The target was an XRE family transcriptional regulator.

Target sequence: MQKLTKKQKLRKQELKPKTKLRKERKKHELTTVFMADLIGLKDRRQYEQKESGKAPFHDYEISIISNYFHKTESELFF

Starting nanobody (VHH), numbered sequentially along the chain: QVQLQESGGGLVQPGGSLRLSCAASGSTESIRIMGWYRQDPGKGRELVALISRSGAANYAGSVKGRFTISRDNAKNTVYLEMSSLKPEDTAVYYCNALVFNPNSPYEEFWGQGTQVTVSS

A model of the two together, with the target as the first chain:
């Protein structure tokens, strides 16, 4: 595909590394396995893909993480 | 509701060992994370160790290699095996549980605490 569709353009914008989240996770010394269990993922690789920007977080996953760290979605994901 | 009861605290000499237990009762099926925090008088609570439902464990740097967290799913009980204890490990140790509720992101529950004293 030589040109991004509207859907692909929006997905690319959502699929950025979550560096603020990674910083907060490491500040609390949490593993990616722990984070996967926290939001109900079966595999730490699924979490790692989301944190690195290779897959999006679902809205409920964002809410769980934001509440766990007591931080806004903007502070962690945007 | 979840109730947490700690046990196993006490007085021990430096280099000694203790095993803390935290038994969960009530609506335990929704517990996602359990763990231990500790608190000195006049300070905030600090994380010691966490364990997920699948058994994934996380430790504070100050206790890595000396403390081990584990769980017994049949008894809804989490253990903290503490070895090579130091005077700075003296604190009240609190069990903590995070419960996922579909109607809210999570609820947090705490035990009453158990005193660990390490003195020369």

All structures and binding outcomes here were computational estimates, and none was measured.

Trial 1 made the binder changes L50I, S52V and N58W in CDR2 and P105K in CDR3. The starting design, which served as the reference, had no reliable placement on the target, so the old residues had no assignable contacts. The set was predicted to be damaging. The variant could not be placed either, leaving no structural explanation.

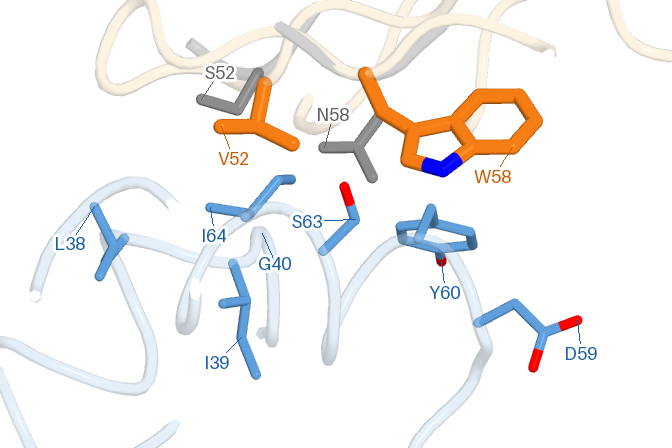
N58W and S52V near target L38, Y60 and I64, with the old binder laid onto the new pose, old side chains in gray, new ones in orange and target residues in blue. Here and below, any dashes link polar atoms that lie close in one sampled model; the text counts only contacts that most of the models share.

Trial 2 made F100T in CDR3 of the starting design, where the partners of F100 were unknown. This was predicted to be strongly advantageous, and the variant became the reference. The binder now had a defined pose, with T100 hydrogen bonding to the backbone of target L38 and resting against target I64. Threonine offers both a hydroxyl and a methyl group, and probably fitted a spot where phenylalanine was too bulky and could make no such bond.

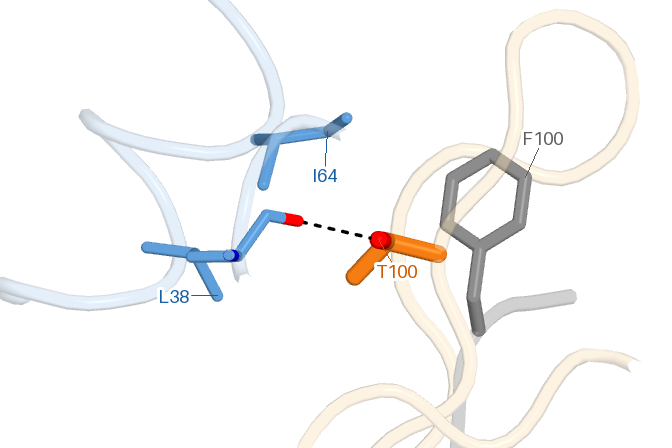
F100T with target L38 and I64.

Trial 3 made P105G, replacing a CDR3 proline that grazed target S63 and I64. The change was predicted to be tolerated, with no real gain, and was not kept. G105 brushed target I64, and binder Y106 came to lie against that residue too. The rigid proline ring appeared dispensable.

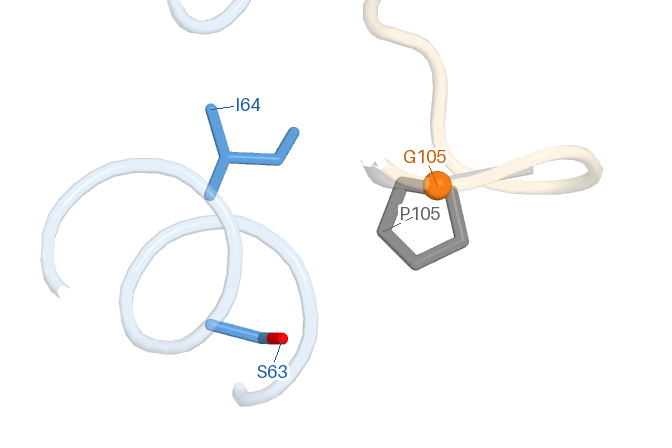
P105G with target S63 and I64.

Trial 4 combined A57L and N58K in CDR2 with N101S and N103R in CDR3. Binder N58 had hydrogen bonded to the backbone of target E29 and leaned on L30, while binder N101 had grazed target I64. A57 and N103 had no consistent partners. Predicted to be advantageous, all four changes entered the reference. K58 formed a salt bridge with target E29, hydrogen bonded to the backbone of H28 and stayed against L30. S101 lightly touched target Y60 and I64, while L57 and R103 made no lasting contact. Binder Y106 gained packing against target I64, and binder R32 loosened from target L38 and G40. The new charge pair was the likeliest benefit, although it was not isolated.

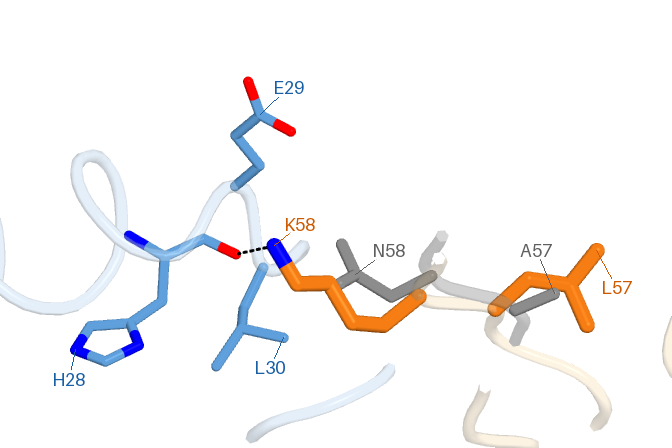
N58K and A57L with target H28, E29 and L30.

Trial 5 made I33F in CDR1, L50V in CDR2, and L98I and S101T in CDR3. I33 had sat against target F34 and L38, L50 against target F34, and L98 against target L38 and Y68, while S101 had skimmed target Y60 and I64. The combination was predicted to be severely damaging. F33 additionally reached target D37, V50 still met F34, I98 kept only Y68, and T101 had no steady partner. Binder S54 lost its backbone hydrogen bond to target D37, and binder Y106 its packing with target I64. The larger ring at position 33 may have displaced neighbouring loops, but the other changes could have contributed.

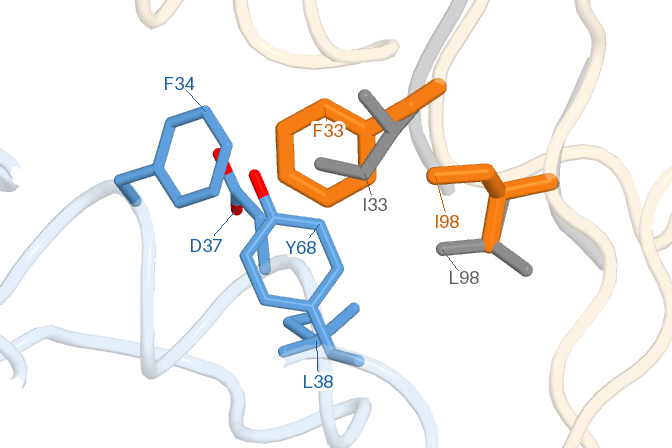
I33F and L98I with target F34, D37, L38 and Y68.

Trial 6 made R53L at a CDR2 position in marginal contact with target D37. It was predicted to be neutral, and the reference stood. L53 was equally peripheral, while binder R32 settled against target D37. Despite the nearby acid, the positive charge at position 53 seemed to contribute little.

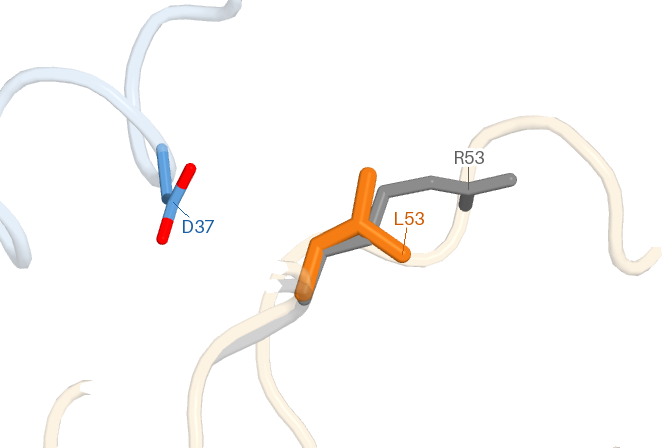
R53L with target D37.

Trial 7 made S54I in CDR2, where the serine had hydrogen bonded to target D37 through both backbone and side chain. This single change was predicted to be strongly damaging. I54 kept the backbone bond and packed against target V33 and D37, but the side-chain bond was gone. Binder R53 gained a backbone bond to target D37, and binder Y106 lost its packing with target I64. Covering a carboxylate with hydrocarbon while removing its hydrogen-bond donor probably cost more than the new contacts returned.

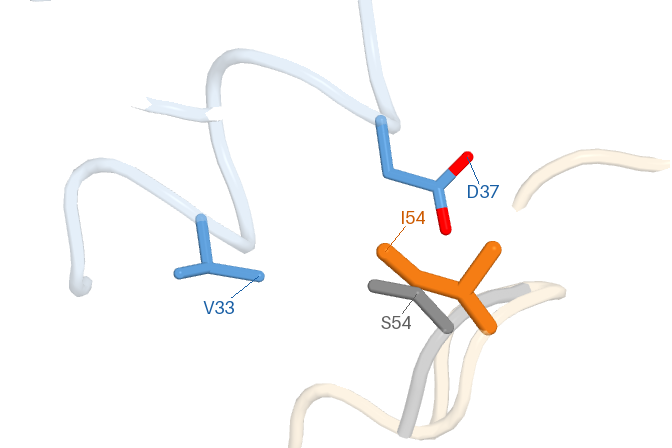
S54I with target V33 and D37.

Trial 8 made A56G in CDR2 with V99S and P105G in CDR3. A56 had rested on target V33 and F34, P105 had rested on target S63, and V99 had no regular contact. The set was predicted to be tolerated and was not carried forward. G56 only skimmed target T31, V33 and F34, G105 grazed I64, and S99 stayed unengaged. New packing of binder S52 against target F34, and of binder R32 against target D37 and L38, may have offset the missing methyl group.

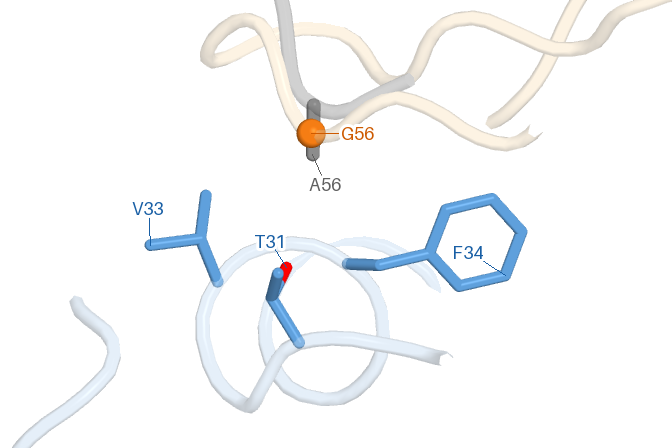
A56G with target T31, V33 and F34.

Trial 9 made R32D in CDR1 together with R53N, S54L and P105M. R32 had lightly touched target D37, L38 and G40. R53 had grazed target D37, S54 had hydrogen bonded to it, and P105 had lain against target S63. A severely damaging effect was predicted, and no dependable pose remained. Plausible causes were the loss of the donor at position 54, as in trial 7, and repulsion between the new aspartate and target D37.

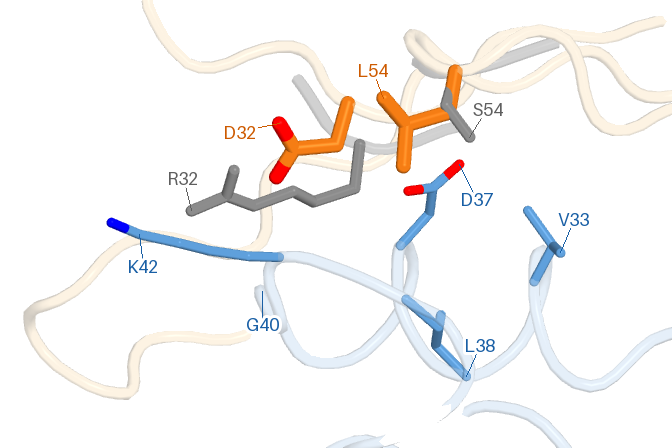
S54L and R32D with target V33, D37, L38 and G40.

Trial 10 made R53L, S54H and L98I. R53 had been at the edge of target D37, S54 had hydrogen bonded to it, and L98 had contacted target L38 and Y68. Together the changes were predicted to be advantageous, and this variant became the reference. H54 preserved the backbone and side-chain bonds to target D37 and also packed against it. L53 added a backbone bond to D37, I98 retained only target Y68, and binder R32 closed onto target D37 and L38. Unlike isoleucine, histidine can add surface while still donating a hydrogen bond, which may explain the gain. R53L alone had been neutral, but the contributions within this set were not separated.

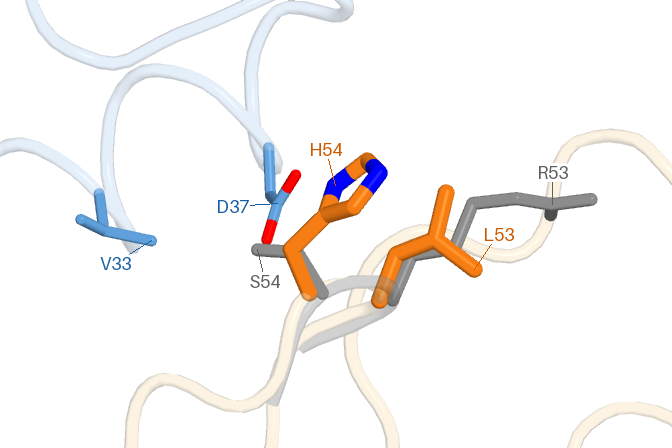
S54H and R53L with target V33 and D37.

Trial 11 changed consecutive CDR2 residues with H54L, G55I and A56S. H54 had bonded to and packed against target D37, G55 had grazed it, and A56 had sat on target V33 and F34. The result was predicted to be highly damaging. L54 kept the packing and backbone bond but lost the side-chain bond, and I55 remained marginal. S56 held its packing and added a hydrogen bond to target T31, while binder R32 came away from target L38. The result again suggested that a purely hydrophobic residue at position 54 suited target D37 poorly, though losing the flexible glycine may also have strained the loop.

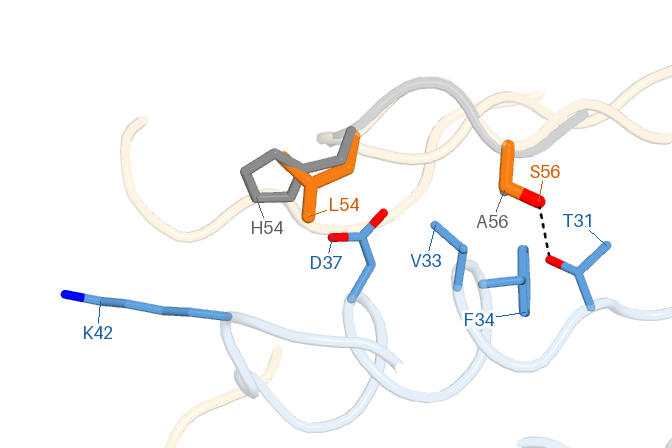
A56S and H54L with target T31, V33, F34 and D37.

Trial 12 made I33V, S52Y and Y106Q, one in each CDR. I33 had contacted target F34 and L38. S52 had nestled against target F34 and D37, hydrogen bonding to the latter, and Y106 had lain across target I64, N67 and Y68. These changes were predicted to be strongly damaging, and the binder could no longer be placed reliably. Tyrosine may have been too large for position 52, while the other two changes reduced hydrophobic surface.

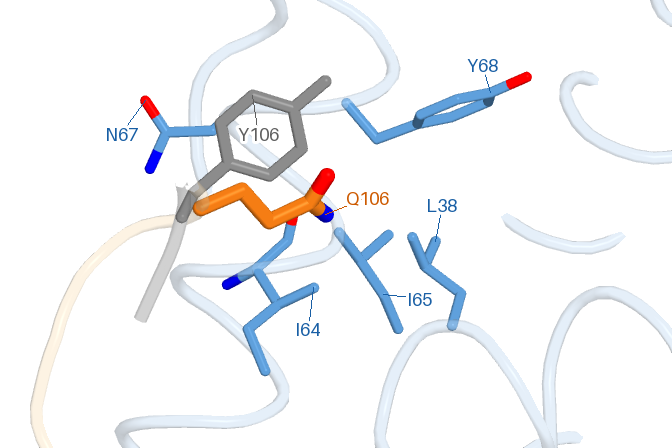
Y106Q near target I64, N67 and Y68, with the variant laid onto the earlier design's pose.

Trial 13 made I33T, G55S, A56S and Y106G. On the target, I33 had met F34 and L38, G55 had brushed D37, A56 had met V33 and F34, and Y106 had covered I64, N67 and Y68. The set was predicted to be severely damaging. Without a credible pose, new contacts could not be read. Stripping nonpolar bulk from binder positions 33 and 106, both also altered in trial 12, was a reasonable but unproven cause.

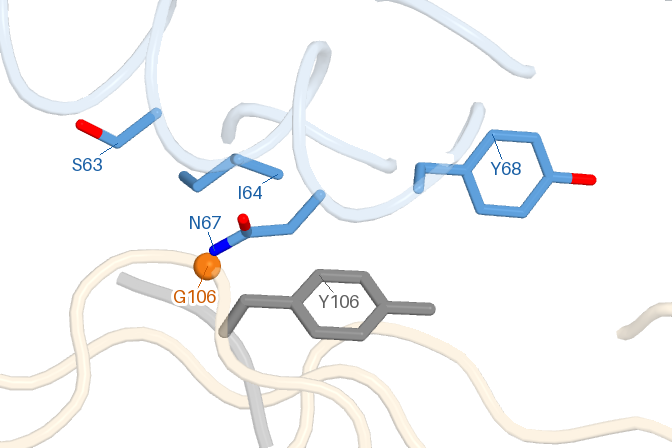
Y106G with target S63, I64, N67 and Y68.

Trial 14 made V99S, P105G and Y106L in CDR3. V99 had no stable partner, P105 had rested on target S63, and Y106 had spanned target I64, N67 and Y68. The trio was predicted to be tolerated, leaving the reference unchanged. L106 reached the same residues as the tyrosine, G105 grazed target I64, and S99 stayed free. Binder T100 gained packing against target L38. Position 106 therefore seemed able to do without a ring or hydroxyl when a sizeable hydrophobic side chain remained.

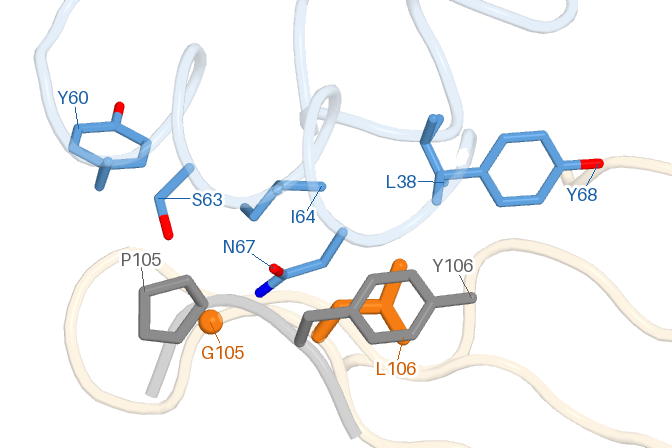
Y106L and P105G with target S63, I64, N67 and Y68.

Trial 15 made I33V, L50T, H54E and T100Q. I33 and L50 had shared target F34, with I33 also on target L38. H54 had bonded to target D37, and T100 had bonded to the target L38 backbone while touching I64. The prediction was that the set would be heavily damaging, and it yielded no trustworthy pose. Glutamate probably repelled target D37, glutamine may have been too long for the threonine's site, and the smaller residues could have uncovered target F34. These effects could not be told apart.

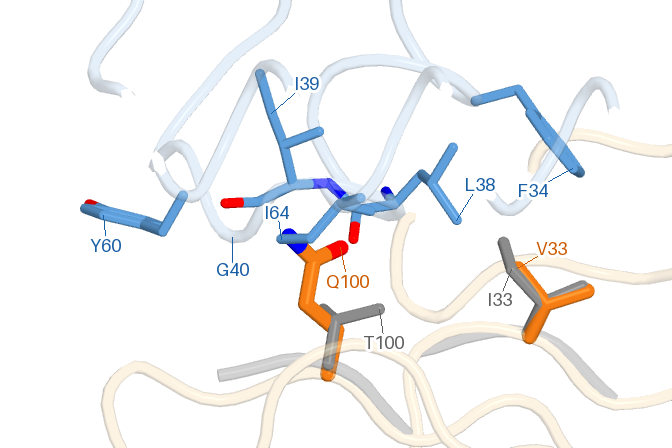
T100Q and I33V near target F34, L38 and I64, with the variant laid onto the earlier design's pose.

Trial 16 made S101T, P105G and Y106L. S101 had skimmed target Y60 and I64, P105 had met target S63, and Y106 had covered target I64, N67 and Y68. Predicted to be tolerated without benefit, the changes were not adopted. L106 packed against target I64 and Y68, while T101 and G105 only brushed I64. Target L38 gained packing from binder T100 and lost it from binder I33. Leucine again appeared to be an adequate substitute on this hydrophobic patch.

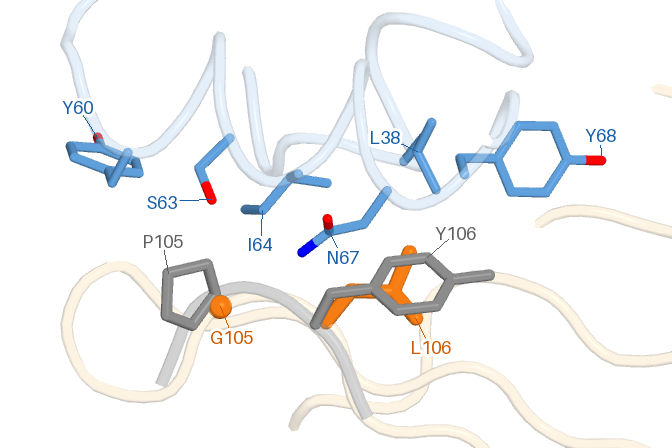
Y106L and P105G with target L38, S63, I64 and Y68.

Trial 17 made L50I, where the CDR2 leucine had leaned on target F34. The swap was predicted to be neutral, so L50 stayed. I50 met the same ring, suggesting that either branching pattern served at this size and hydrophobicity.

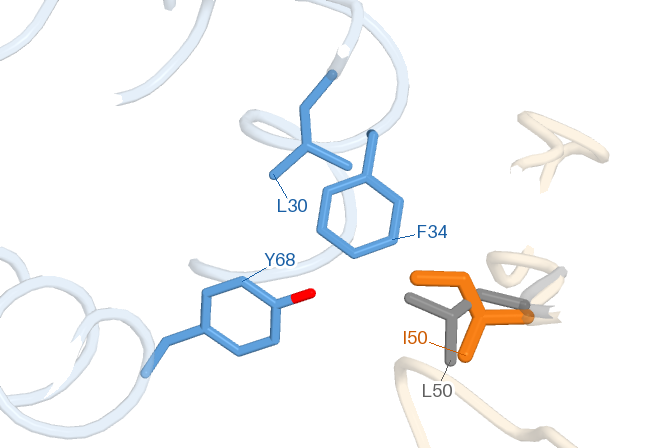
L50I with target L30, F34 and Y68.

Trial 18 made R32L, S52H, A56Y and K58M. R32 had lain against target D37 and L38, S52 had touched target F34 and bonded to D37, and A56 had sat on target V33 and F34. K58 had paired with target E29 and bonded to the H28 backbone. The combination was predicted to be severely damaging, and the binder had no convincing placement. Methionine could not replace the lysine's polar interactions, and rings at positions 52 and 56 probably crowded the target helix, though no single cause was isolated.

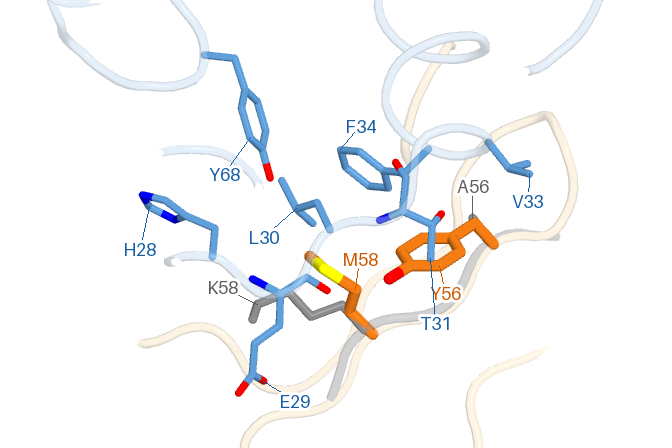
A56Y and K58M near target H28, E29, V33 and F34, with the variant laid onto the earlier design's pose.

The best design overall came from trial 10. It carried R53L, S54H, A57L, N58K, L98I, F100T, N101S and N103R, which together were predicted to be strongly advantageous over the start and gave a confidently modelled interface.

Final sequence: QVQLQESGGGLVQPGGSLRLSCAASGSTESIRIMGWYRQDPGKGRELVALISLHGALKYAGSVKGRFTISRDNAKNTVYLEMSSLKPEDTAVYYCNAIVTSPRSPYEEFWGQGTQVTVSS

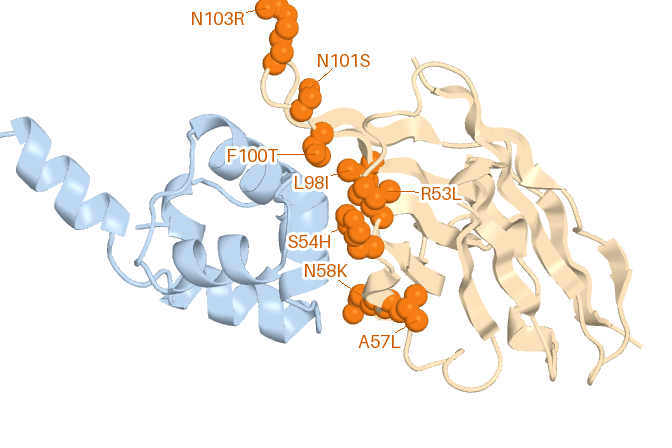
The whole final complex, with the target in pale blue, the binder in pale orange and side chains that differ from the start as orange spheres.

The predictions favored a binder that covered the target's hydrophobic helical residues F34, L38, I64 and Y68 while satisfying the polar groups beside them. The clearest evidence, from single changes, supported threonine over phenylalanine at binder position 100, by the target L38 backbone, and a hydrogen-bond donor at position 54, facing target D37. Serine served there, and histidine featured in the best design. Combined changes suggested lysine at 58 for target E29, isoleucine at 33 for target F34 and L38, small residues at 52 and 56, and tyrosine or leucine at 106 for target I64 and Y68. Binder position 50 accepted leucine or isoleucine, and positions 53, 99, 101 and 105 allowed some variation. The predictions argued against a purely hydrophobic side chain at 54 and, less certainly, against acids near target D37, bulky rings at 33, 52 or 56, and loss of hydrophobic bulk at 33 and 106.